Minibinder design against an N-acetyltransferase

Target N-acetyltransferase sequence: MSKQKGTLLCSHASWESMDELAGRKIELPCGAIAWWPCHVATQTIGVGTVIGALAHIGRDVVIGDNCRIQGTAYIADKTQIGSEVFIGPGAVITNDRHPPSNGRWSPIMVADKAIIGANATLVAGIRIGEGSVVAAGAVVTKDVPPNEVWGGNPAKFLMGKSAKKQSSTFYRSV

Starting binder sequence: SSEELIQAFLEFYQKVDFDKDGLIGALVFLNLDEFAEMIRRIVRDPRYGSIHRKFTPEDKEDIAEVLRNIGQDDLADEVLRQ

All structures here are modeled, so every effect on binding is a prediction rather than a measurement.

Trial 1. With L30W+E65N, computed binding goes down sharply from the starting design, which is the first baseline. Binder position 30, in a loop, only grazes target A136 as either leucine or tryptophan. In helix 5, E65 lies against target M159, whereas the shorter N65 merely brushes target L158, and binder L32 also loses target G151. Reduced cover of M159 may contribute, though the substitutions are not tested separately.

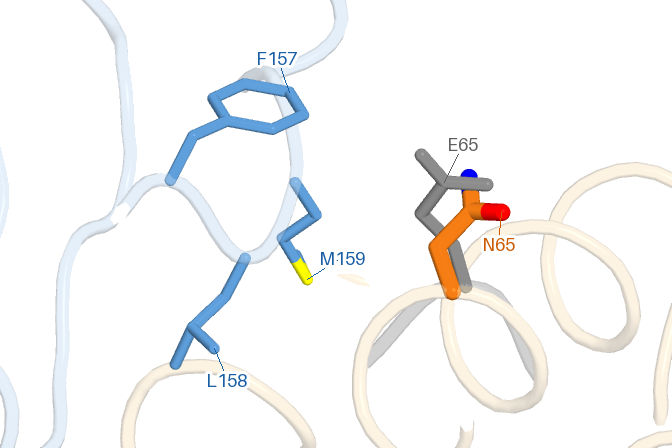
E65N beside target F157, L158 and M159, with the old side chain in gray, the new one in orange and target residues in blue. Throughout, dashed lines are the polar contacts of just the one model drawn; a bond that most other predictions lack is treated as absent in the text.

Trial 2. V28D+N69D comes out far behind in the prediction, and the binder cannot be placed reliably. In the baseline, V28 in helix 2 sits against target F86 and I115 and forms a backbone hydrogen bond with target A118. Binder N69 in helix 5 hydrogen bonds to target K156 and the L158 backbone. Aspartate would plausibly suit neither site, bringing charge to a nonpolar patch at 28 and removing the amide donor at 69.

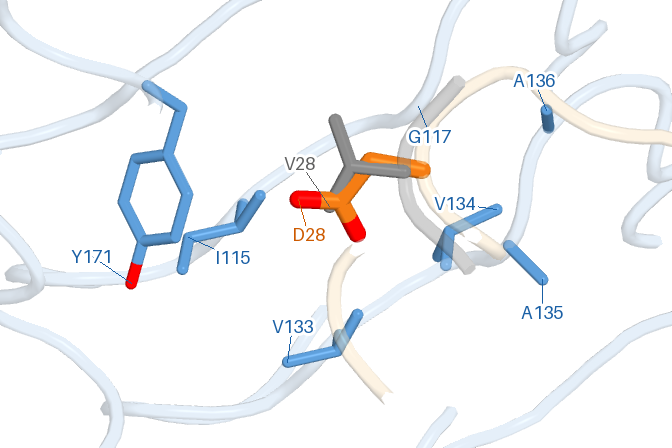
V28D, overlaid on the baseline pose, near target I115, G117, V133, A136 and Y171.

Trial 3. Computed binding goes down steeply for I24Y+F29L+L32F, again without a dependable model of the complex. The original side chains all make nonpolar contacts: I24 with target V133, F29 with target F86 and P89, and L32 with target G151 and L158. Reshaping them together may spoil the fit, but no single substitution can be blamed.

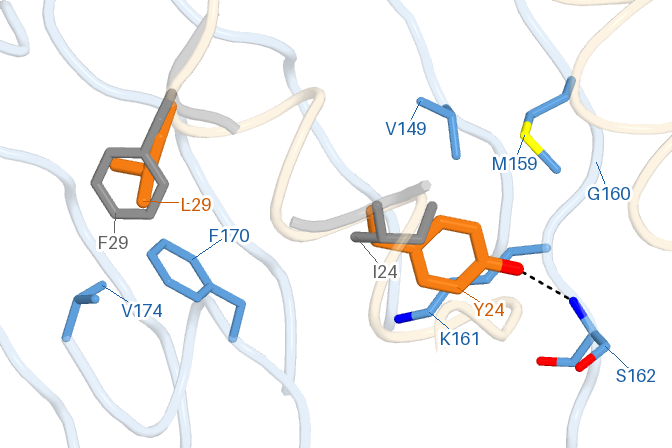
I24Y and F29L with target V149, M159, K161, F170 and V174.

Trial 4. K20Q+G25Y comes out ahead in the prediction and becomes the baseline. In helix 2, K20 has no lasting contact, while Q20 lies along target M159, K161 and K165 and hydrogen bonds to the target S162 backbone. A neutral amide probably suits these lysine neighbors better than another positive charge. G25 only grazes target F170, whereas the Y25 ring rests against F170 and target V174. Binder V28 also gains F170, although L32 loses target G151. Either substitution, or both, could supply the gain.

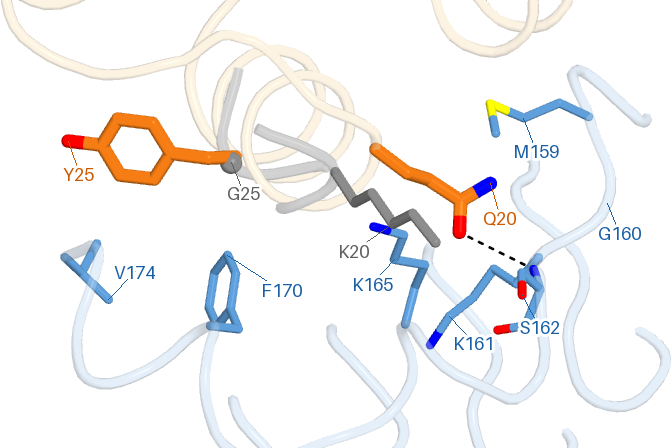
K20Q and G25Y with target M159, K161, S162, K165, F170 and V174.

Trial 5. V28L+N69F falls far behind in the prediction and yields no trustworthy placement. The baseline's V28 fits among target I115, G117 and F170, where a longer leucine may crowd its backbone bond to target A118. Phenylalanine at binder position 69 cannot supply asparagine's side-chain hydrogen bonding to the target backbone. Both explanations are inferred from the baseline alone.

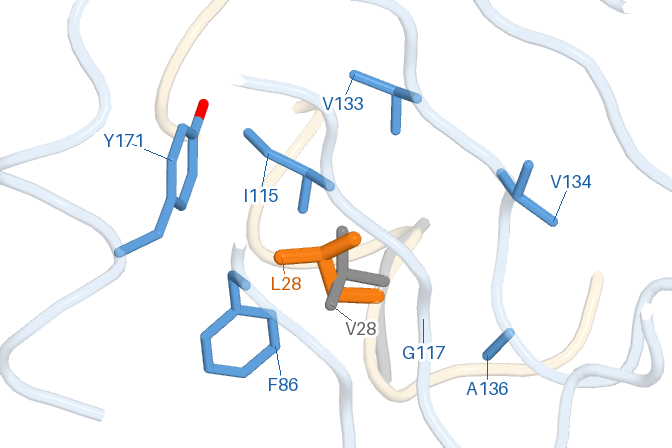
V28L among target F86, I115, G117, V133 and Y171.

Trial 6. For F12L+L27I, computed binding goes down by a wide margin. In helix 1, F12 has no steady contact and L12 just brushes target F170. In helix 2, I27 keeps the backbone bond to target A136 and adds contact with target A135, while binder Q20 loses target K165. These small shifts do not explain the drop, though a beta-branched residue at 27 might strain the helix.

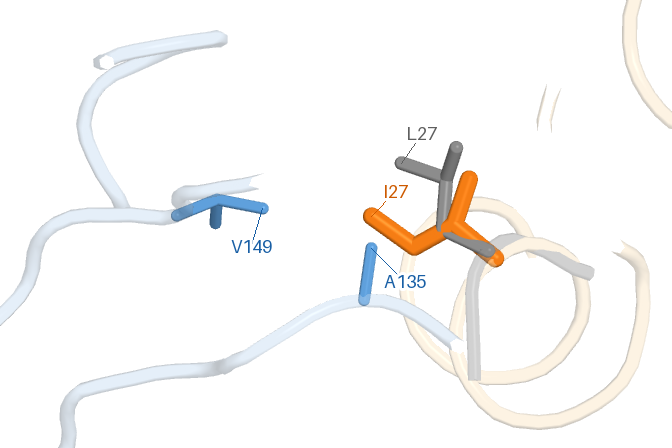
L27I beside target A135 and V149.

Trial 7. Computed binding goes up with F12K+E65L, and both are carried into the baseline. Binder position 12 stays clear of the target before and after. L65 meets target M159 as E65 does, and a nonpolar side chain is plausibly a better partner for methionine, although an indirect effect of K12 is possible. Binder Q20 loses target K165 here too, so that contact appears dispensable.

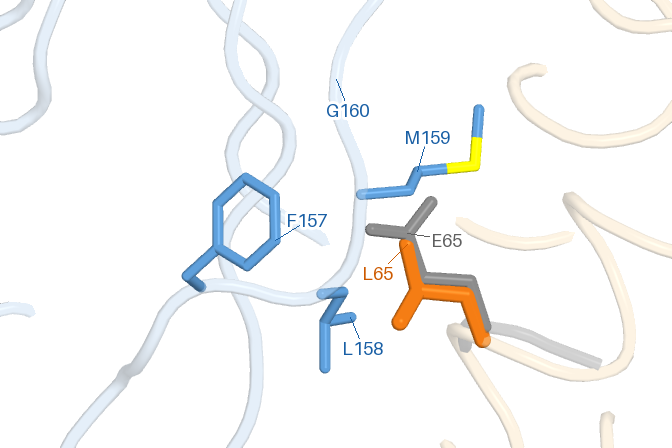
E65L beside target F157, L158, M159 and G160.

Trial 8. L23R+I24Y+Y25W, all in helix 2, comes out far behind in the prediction. R23 keeps the leucine's contact with target M159 but brings charge to it. Y24 trades target V133 for V149 and bonds to the target S162 backbone, while W25 gives up target V174 and spreads onto F86, I115 and Y171. Binder L65 gains target L158, but Q20 loses target M159, K161 and its bond to the G160 backbone. The larger residues may be displacing Q20 without compensating for it.

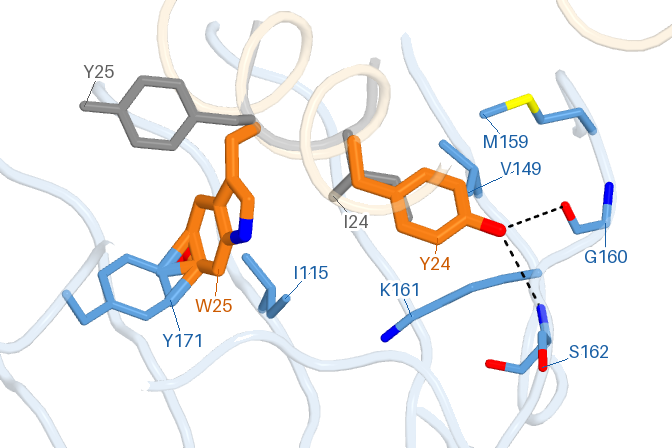
I24Y and Y25W with target I115, V149, M159, K161, S162 and Y171.

Trial 9. With Y25L+L27F+N69I, computed binding goes down heavily. L25 holds target F170 but loses V174. F27 keeps its backbone bond to target A136 and newly reaches target A135, V149 and M159. I69 still touches target L158 but lacks N69's hydrogen bonds to target K156, F157 and L158. Binder L65 and V66 both leave M159, and V28 leaves target G117, suggesting that helix 5 in particular sits less well.

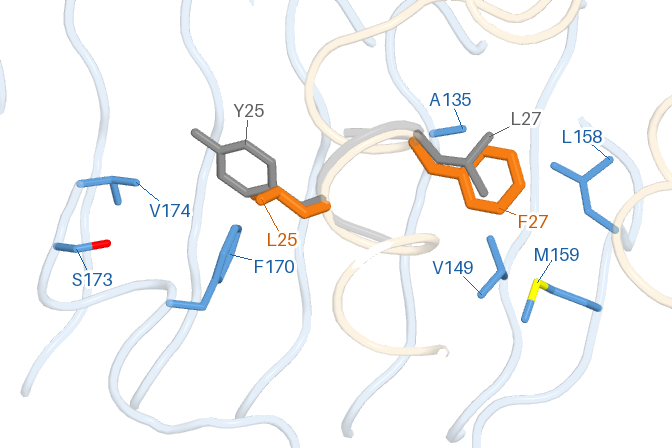
L27F and Y25L with target A135, V149, M159, F170 and V174.

Trial 10. D21K+L23R lands far behind in the prediction. D21 has no stable contact, and K21 only skims target S173. R23 loses the leucine's contact with target M159, and binder Q20 loses both M159 and its bond to the target G160 backbone. Added positive charge may be unwelcome near target K161 and K165, which would also fit the L23R result in trial 8.

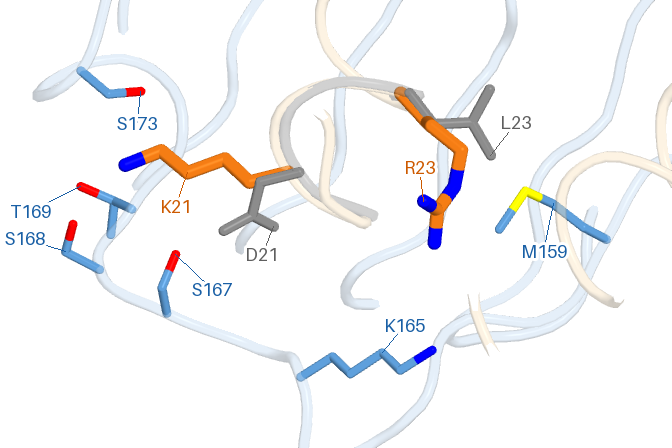
D21K and L23R near target M159, K165, T169 and S173.

Trial 11. Computed binding goes down greatly with V28S+N69I. S28 retains the backbone bond to target A118 and adds a hydrogen bond to target Y171, but gives up valine's packing against target F86, I115, G117 and F170. I69 again lacks the asparagine's hydrogen bonds, and binder V66 leaves target M159. Binder K12 and D21 pick up F170 and I24 picks up target V149, apparently too little to offset these losses.

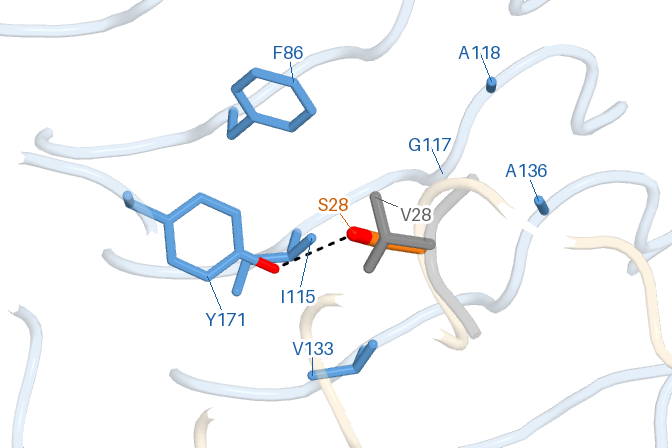
V28S among target F86, I115, G117, A118 and Y171.

Trial 12. L32F+E61R comes out about level in the prediction, so the baseline stays. In helix 3, L32 only grazes target G151, G152 and L158, whereas F32 settles against them, as a flat ring can where glycines leave the backbone exposed. Binder I24 also gains target V149. Position 61, in helix 5, makes no steady contact either way. The ring may add little, or R61 may cancel its benefit.

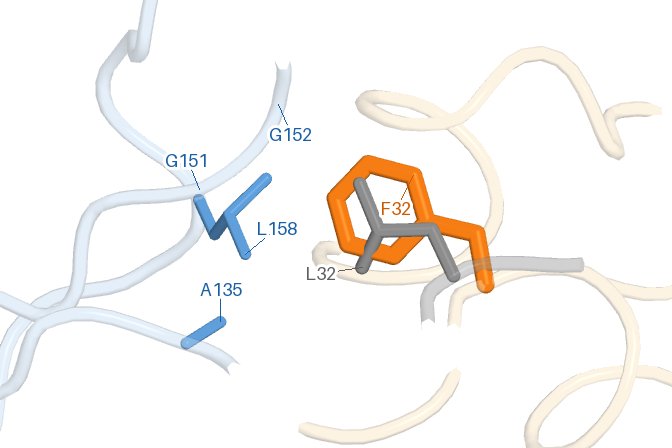
L32F beside target A135, G151, G152 and L158.

Trial 13. I24Q+F29Y+L30V sends computed binding far down. Q24 keeps target V133 but loses M159 and K161, and Y29 shifts from target F86 to P89. V30, like L30, hardly meets target A136. Binder Q20 gains target K165 but loses M159, K161 and its bond to the G160 backbone, while L32 closes onto target G151 and L158. More polar side chains at 24 and 29 may loosen the nonpolar seating of helix 2.

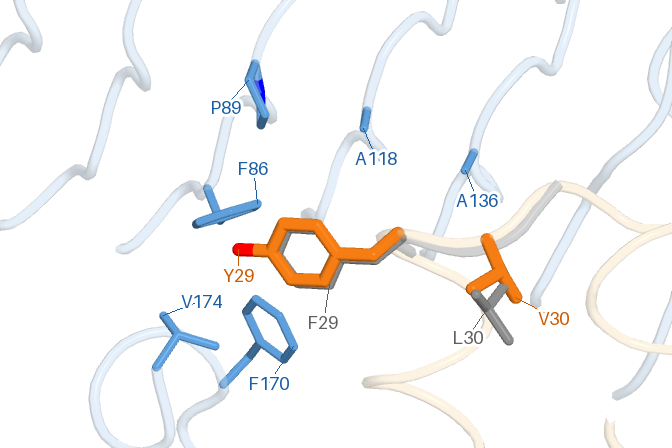
F29Y and L30V with target F86, P89, A118, A136 and F170.

Trial 14. L30M+L32Y+N69W trails far behind in the prediction. M30 remains marginal at target A136, and Y32 only brushes target G152. W69 covers target G151, G152 and L158, but N69's hydrogen bonds are gone and binder V66 loses target L158 and M159. As with the other replacements at 69, losing the amide is a likely contributor, and tryptophan may also intrude on the space beside position 32.

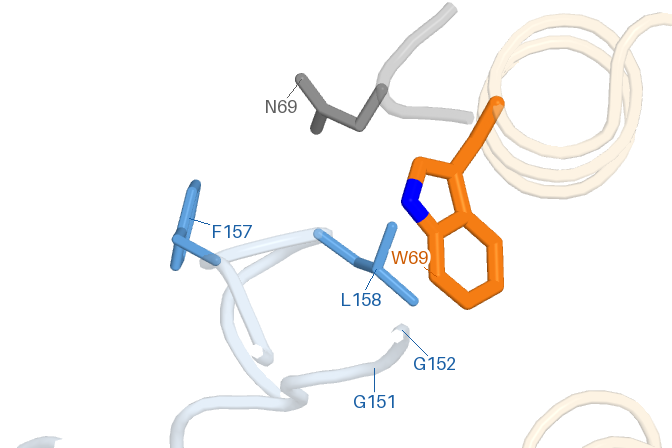
N69W beside target G151, G152, F157 and L158.

Trial 15. With F9H+L32F+A36V, computed binding goes up, and all three are kept. F32 again turns a glancing approach into firm contact with target G151, G152 and L158, and binder D19 gains a salt bridge to target K165. Positions 9 in helix 1 and 36 in helix 3 have no lasting target contact before or after. Since L32F gives no net gain in trial 12, the ring alone cannot be credited, and H9 or V36 may act through the binder's fold.

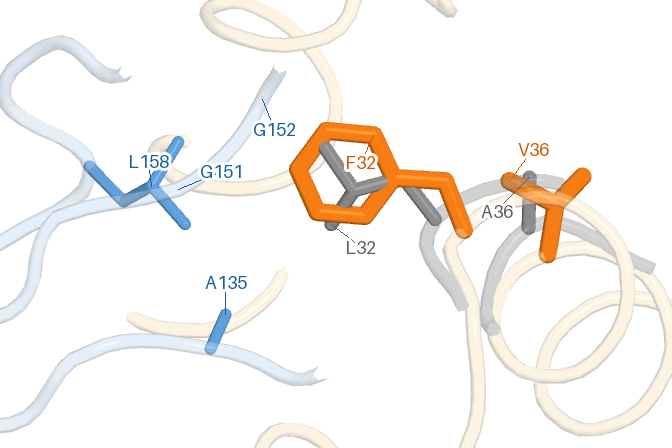
L32F and A36V, with target A135, G151, G152 and L158.

The design from trial 15 is the best overall, combining F9H+F12K+K20Q+G25Y+L32F+A36V+E65L. It comes out far ahead of the start in the prediction, with a confidently modeled interface.

Final binder sequence: SSEELIQAHLEKYQKVDFDQDGLIYALVFLNFDEFVEMIRRIVRDPRYGSIHRKFTPEDKEDIALVLRNIGQDDLADEVLRQ

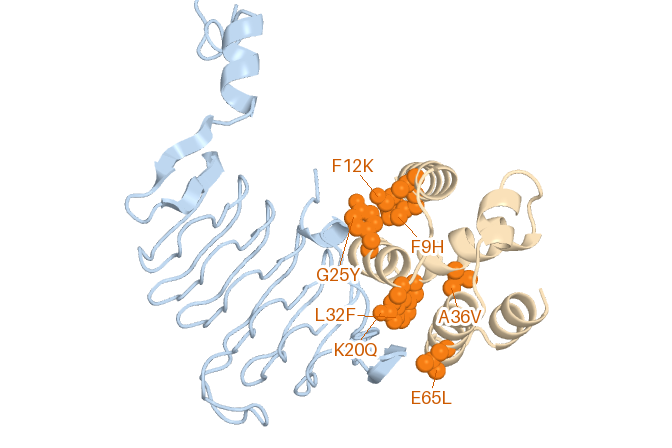
The final complex, with the target in pale blue, the binder in pale orange and side chains that differ from the start as orange spheres.

Against this target, the predictions favor nonpolar packing secured by hydrogen bonds to exposed backbone. In helix 2, binder L27 and V28 pair with the backbones of target A136 and A118, and compact valine suits the patch at target F86, I115 and G117. Binder F29 meets target F86, I24 meets V133, and Y25 meets F170. The target's L158–M159 strand suits aliphatic side chains at binder positions 23, 24, 65 and 66, with room for phenylalanine at 32 over target G151 and G152. Neutral amides fit the flanks: binder Q20 at the backbone of target G160 and S162, and N69 at that of F157 and L158. Acidic binder D19 complements target K165.

The predictions disfavor designs that replace V28 or N69, put arginine at 23, swap L27 for isoleucine or phenylalanine, or make 24 bulkier or more polar. Extra contacts that come with the loss of Q20's or N69's hydrogen bonds also fare poorly. Every trial combines substitutions, so these single-position preferences remain inferences.